Tuning a minibinder against a DUF3231 domain-containing protein

A lone phenylalanine stands out among the aliphatic and polar side chains of a mostly helical site on our target, a DUF3231 domain-containing protein from Neobacillus mesonae. The binder has 92 residues and meets this site with two helices and the loop between them.

Target sequence: METGKQVRLTAAEITSLWASYMNDSGISCKLKYFLSTVEDEEIKPLIKHGLELAQGNVKTLAEIFNKEKYPIP

Starting binder: MAKKKEEKKEKQREALEELEELLRDQVEQNRGLIALDEGDEEPSDSLPLARSQALRNIVVLVPILQRAIKRYYSSPEERKERLRYIDRILKS

In silico complex, binder last:
Amino acid sequence: METGKQVRLTAAEITSLWASYMNDSGISCKLKYFLSTVEDEEIKPLIKHGLELAQGNVKTLAEIFNKEKYPIP
Amino acid sequence: MAKKKEEKKEKQREALEELEELLRDQVEQNRGLIALDEGDEEPSDSLPLARSQALRNIVVLVPILQRAIKRYYSSPEERKERLRYIDRILKS
């Protein structure tokens, strides 16, 4: 018997993952703004790395919600 | 025009303060994800993933915030206050 399991997200898990999605979206928004406006060349690579991380996080979480057929805000 | 430049800096400081609150949310989120993971016998793979995301965000955001505080706040007292706030977030 295959032991692959389909783990359904509980309401608490869904709520927590939505909080993660909102946080990463907000981080992405603020880092995009900083990247476009800062004049400090030493901070730009740090901001770009954080932005790429937050954008990837948003994408991954959106894919999870899509599989679970939950709306994304 | 000095007015437009000061308005841009004010908006940058507002965005920095919002990013500080997002760091706080990441610390709180990491703690909540740990509690959920400990409470479930067979937790979803999504919880360890979200926890890793929160931890990575924290590691990346702190140096960004520290350097941005020095850039956007000219008062040494304000810089010190904001840096102390970040330390409080990390200890919470």

Every structure and every effect on binding described here comes from a computer model, with nothing measured. Mutations are always in the binder, and each step is compared with the working design, the best so far. At the start, the binder's first helix covers target Ile27, Leu31 and Phe34, while its second runs past target Leu17, Leu53 and Ile43.

Step 1, Glu18Met + Leu36Phe + Arg67Met + Tyr72Ile, ranks far lower than the start. Methionine cannot keep the salt bridges from binder Glu18 to target Lys30 or from binder Arg67 to target Asp40 and Glu42. Losing these charge pairs may be the cost, though four simultaneous mutations leave the blame uncertain.

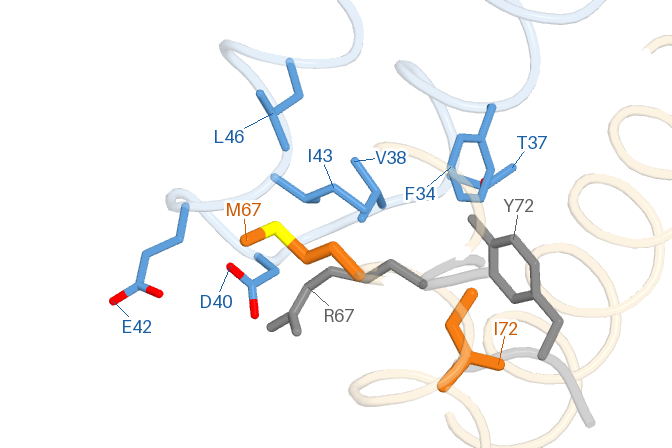
Arg67Met and Tyr72Ile near target Phe34, Asp40, Glu42 and Ile43, with old side chains gray, new ones orange and target residues blue. In every panel, a dashed line is a polar contact in that particular model; the description keeps to bonds found in a majority of the models.

Step 2, Asp40Asn + Ser46Tyr + Leu47Asn + Asn57His, scores about level. Histidine preserves the hydrogen bonds that binder Asn57 makes to target Asp24 and Asn57. Binder Tyr46 reaches more hydrophobic surface, but position 47 lets go of target Glu13, so gains and losses may cancel.

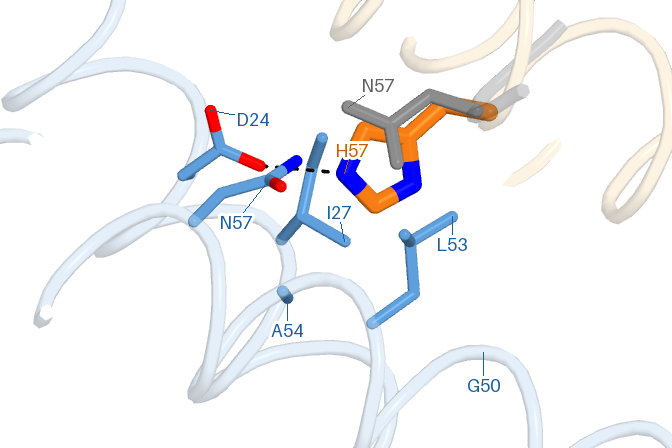
Asn57His among target Asp24, Ile27, Leu53 and Asn57.

In step 3, Leu19Ile + Leu33Ala is predicted to destabilize the complex. Binder Leu19 spans target Leu31 and Phe34, whereas isoleucine, branching nearer the backbone, reaches only Phe34. Binder position 33 also loses its faint contact with the target.

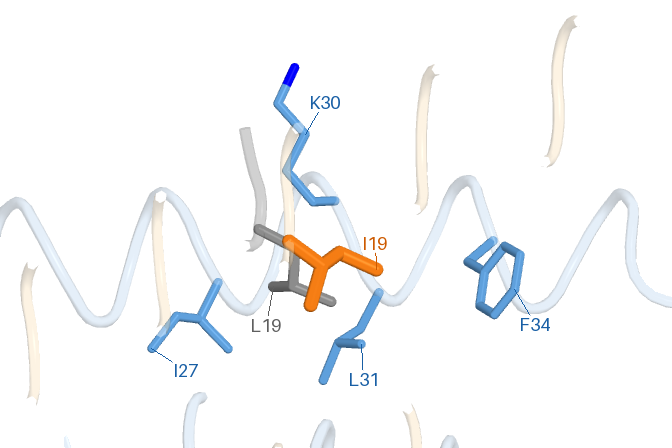
Leu19Ile beside target Leu31 and Phe34.

Step 4, Ser44Gly + Asn57Arg, scores below the working design. The arginine forms a salt bridge with target Asp24 but gives up the hydrogen bond to target Asn57. A compact polar group may suit this spot better, although the glycine could also loosen the binder's loop.

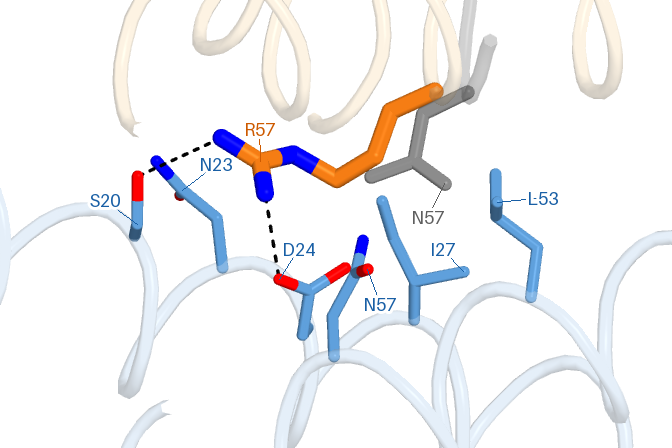
Asn57Arg with target Ser20, Asp24 and Asn57.

With Ala68Met + Tyr72Trp, step 5, the ranking hardly moves. Both new side chains settle against target Ile43, while binder position 72 leaves target Phe34, apparently trading one hydrophobic contact for another.

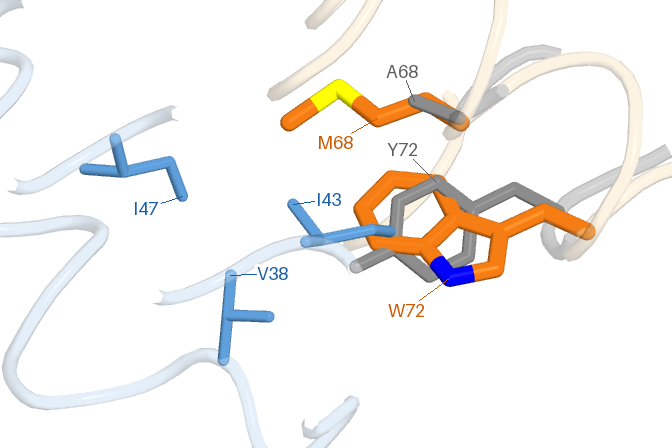
Tyr72Trp and Ala68Met near target Ile43, with the old binder overlaid on the new pose.

Step 6, Gln53Met + Ala68Val, ranks higher. Binder Gln53 rests against target Asn57 alone, while methionine extends to target Thr60 and Leu61, a surface that plausibly welcomes a flexible nonpolar chain. Valine, like alanine, only grazes target Ile43, making methionine the likelier contributor, though neither is tested alone. The binder also shifts, so some contacts differ from here on. Both mutations enter the working design.

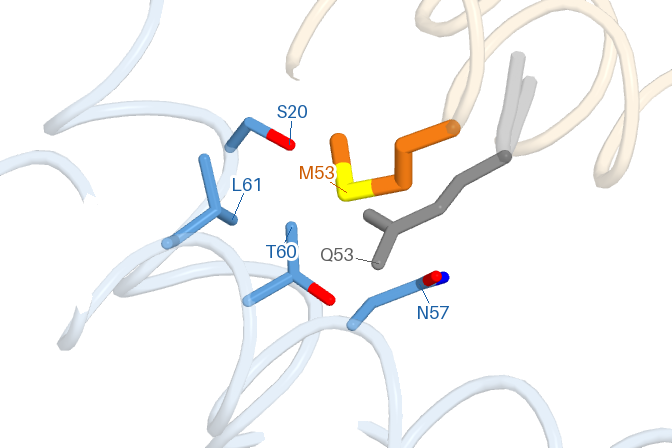
Gln53Met beside target Asn57, Thr60 and Leu61, with the old binder overlaid on the new pose.

Step 7, Glu42Val + Leu47Lys + Ala50Met + Arg71Lys, leaves predicted stability about unchanged. In the shifted pose, binder Arg71 pairs with target Asp40 and Glu42, and lysine keeps both salt bridges. Binder position 47 loses its contacts, perhaps offset by new hydrogen bonds to target Glu13.

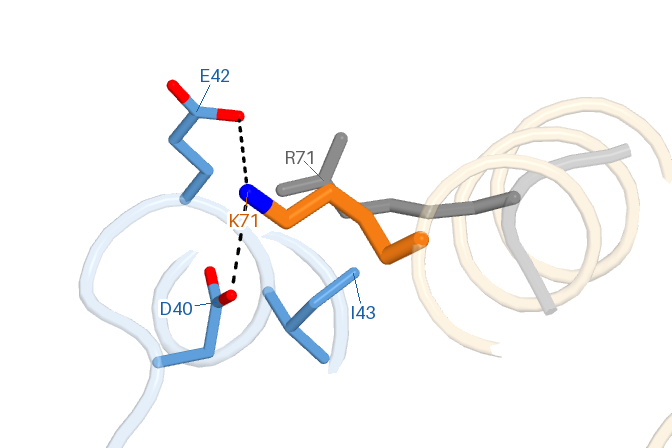
Arg71Lys facing target Asp40, Glu42 and Ile43.

Glu18Asp + Gln26Thr, step 8, ranks lower. Binder Gln26 hydrogen-bonds to target Asn23 and Asp24, and threonine, probably too short, keeps only the contact with target Ile27. Binder position 18 still lies against target Phe34, so the missing bonds are the more visible cause.

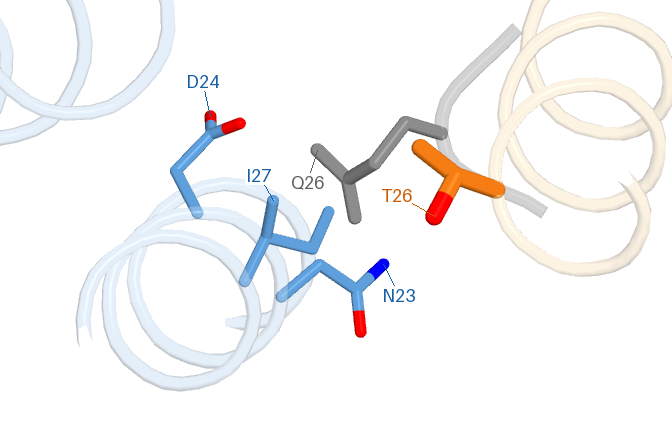
Gln26Thr near target Asn23, Asp24 and Ile27.

Step 9, Gln29Ser + Pro43Ile + Leu47Tyr + Asn57Met, scores below the working design. Methionine adds contact with target Ile27 and Ala54 but, like arginine earlier, drops the hydrogen bond to target Asn57. Binder position 29 switches its hydrogen bond from target Asn23 to Ser20 and the pose moves, so the cause may be shared.

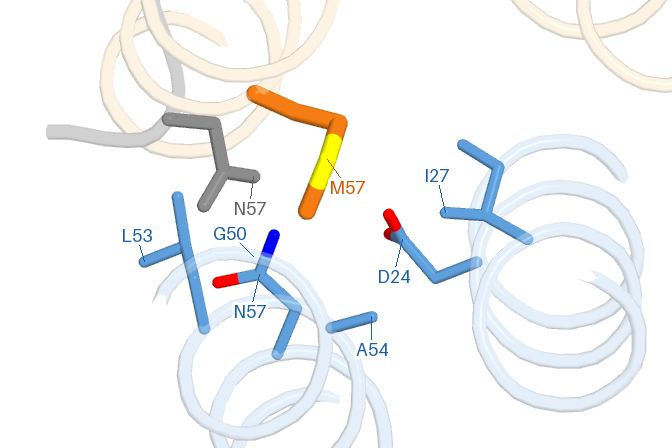
Asn57Met among target Ile27, Leu53, Ala54 and Asn57.

For step 10, Lys11Thr + Leu19Gly + Leu33Phe + Ala50Val, the prediction is strong destabilization. Glycine removes the side chain that lies against target Phe34 and Ile47, and tends to weaken helices as well. Binder position 11 loses target Thr37. The wider contacts of binder Phe33 and Val50 around target Leu17 do not rescue the design.

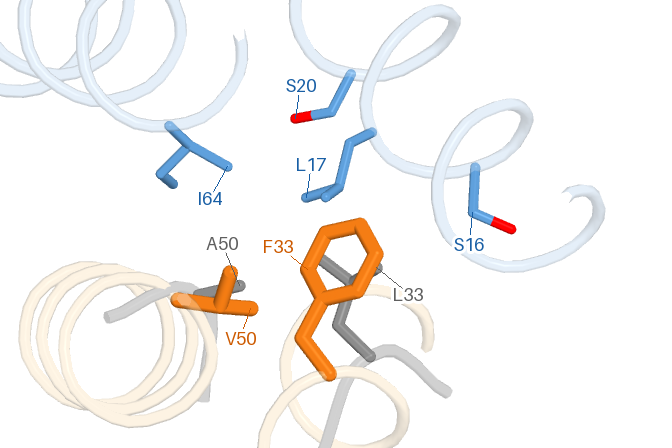
Leu33Phe and Ala50Val near target Ser16, Leu17, Ser20 and Ile64.

Step 11, Leu16Lys + Leu22Asn + Leu49Gly + Met53Ile, scores far below the working design. Every mutated position loses contact: 16 with target Val38, 22 with target Ile27 and Lys30, 49 with target Ile64, and 53 with target Thr60. The pose shifts, and the combined loss of nonpolar cover is the likely explanation.

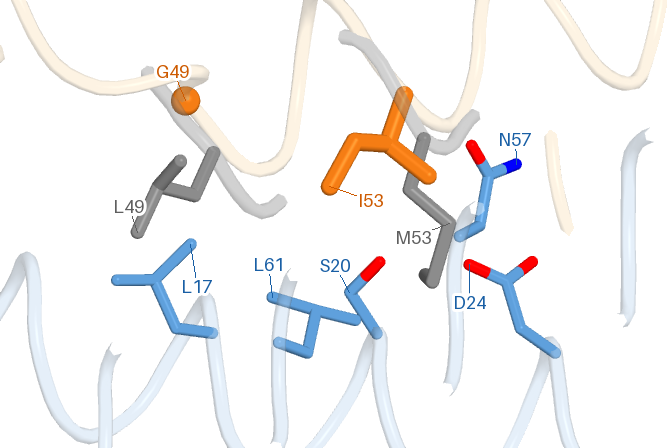
Met53Ile and Leu49Gly near target Leu17, Asn57 and Leu61, with the old binder overlaid on the new pose.

In step 12, Leu47His + Met53Phe ranks lower. Phenylalanine touches the same target residues as methionine, and histidine swaps target Leu9 for Leu17. The contacts offer no clear explanation, though a rigid ring could contribute to the accompanying shift in pose.

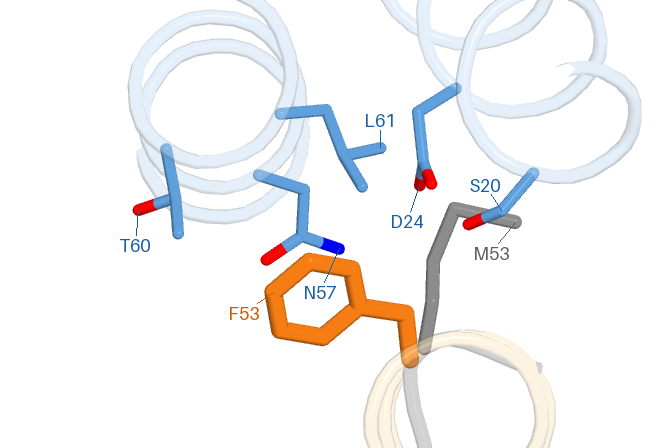
Met53Phe against target Asn57, Thr60 and Leu61, with the old binder overlaid on the new pose.

Step 13, Leu19Met + Leu47Met + Ala50Glu + Arg67His, is predicted to destabilize the complex greatly. Binder Met19 retains leucine's partners and His67 gains some, so lost contact at these positions explains little. One suspect is binder Glu50, which hydrogen-bonds to target Ser16 but puts a charge against hydrophobic target Leu17.

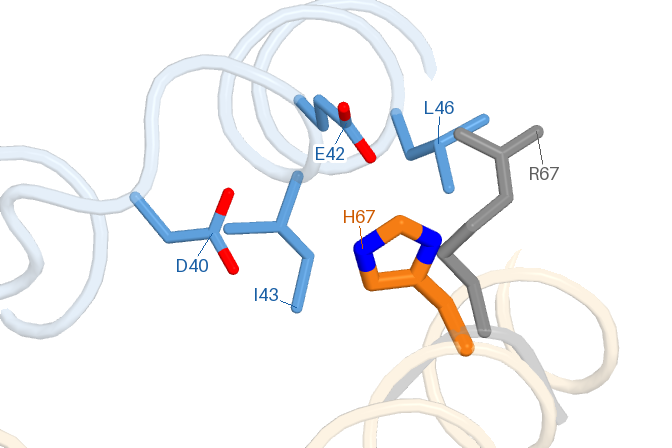
Arg67His near target Glu42, Ile43 and Leu46, with the old binder overlaid on the new pose.

Leu22Ala + Arg71Tyr, step 14, ranks much lower. Tyrosine forfeits the salt bridges to target Asp40 and Glu42 that lysine preserved, suggesting that this acidic loop favors a positive partner. Alanine no longer reaches target Phe34, which may add to the loss.

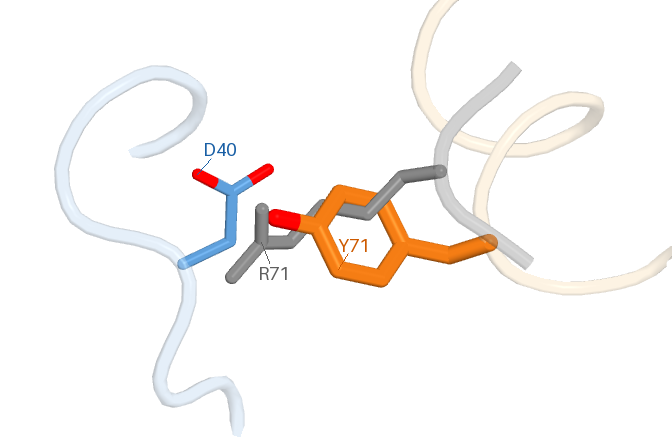
Arg71Tyr beside target Asp40, with the old binder overlaid on the new pose.

Step 15, Ala50Ile + Lys70Arg, scores on a par with the working design. Isoleucine stays on target Leu17 and also touches target Glu13, while binder position 70 remains off the interface. Extra nonpolar bulk at position 50 seems tolerated but unrewarded.

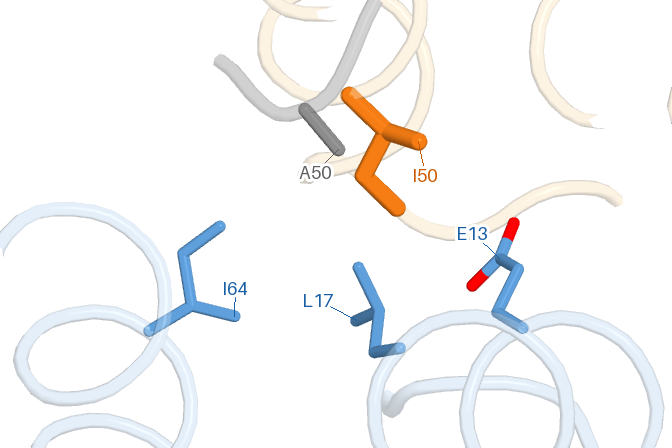
Ala50Ile with target Glu13, Leu17 and Ile64.

Step 16, Leu19Asn + Glu42Val, scores far below the working design. Asparagine stays near target Phe34 but loses target Ile47, placing a polar amide on a greasy patch, and the pose shifts. Glu42Val sits at the fringe and was part of the neutral step 7, so position 19 is probably responsible.

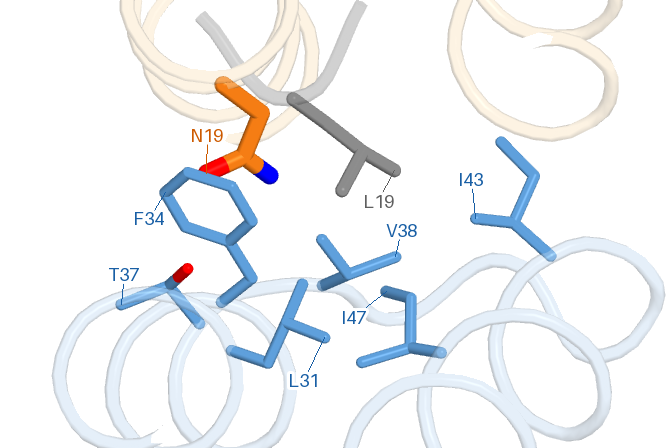
Leu19Asn among target Leu31, Phe34 and Ile47.

Step 17, Ala15Met + Gln29Leu + Ser46Thr + Arg67Ala, is predicted to stabilize the complex. Binder Met15 lies against target Phe34 and Val38, which alanine only brushed. Binder Thr46 leaves target Leu9 and Glu68 to hydrogen-bond with target Glu13 and touch Leu17. Binder Leu29 stays against target Asn23 without glutamine's hydrogen bond. Binder Arg67 has had no salt bridges since step 6, which may make it dispensable. The pose shifts again, and no single mutation can be credited. All four are kept.

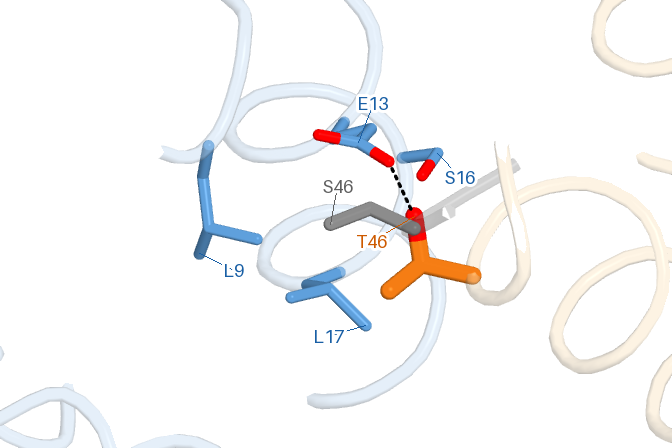
Ser46Thr near target Leu9, Glu13 and Leu17, with the old binder overlaid on the new pose.

The best design overall therefore carries Ala15Met + Gln29Leu + Ser46Thr + Gln53Met + Arg67Ala + Ala68Val. It ranks higher than the start, and its interface is predicted with confidence.

Final binder: MAKKKEEKKEKQREMLEELEELLRDQVELNRGLIALDEGDEEPSDTLPLARSMALRNIVVLVPILQAVIKRYYSSPEERKERLRYIDRILKS

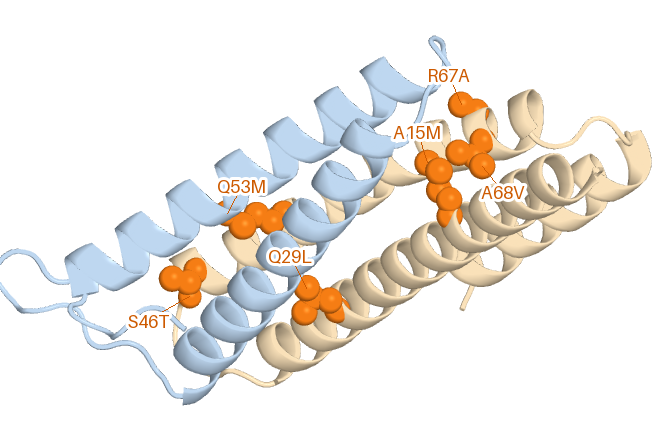
The final complex, with the target pale blue, the binder pale orange and side chains that differ from the start as orange spheres.

The predictions favor nonpolar cover for the target's hydrophobic patches: binder Met15 and Leu19 on target Phe34, binder Leu22 on target Ile27, and binder Met53 across target Thr60 and Leu61. Binder Val60 and Ile64, never varied, cover target Leu53, Leu46 and Ile47. Among polar contacts, they favor binder Gln26 by target Asn23, asparagine or histidine at binder position 57 by target Asp24, and arginine or lysine at position 71 facing target Asp40 and Glu42. Small hydroxyl side chains at binder positions 44 and 46 suit target Glu13.

Because the mutations came in groups, the cautions are inferences. The predictions argue against replacing binder Leu19, shrinking Leu22 or Gln26, putting isoleucine or phenylalanine at 53 or arginine or methionine at 57, placing an acid against target Leu17, and removing the positive charge at binder position 71.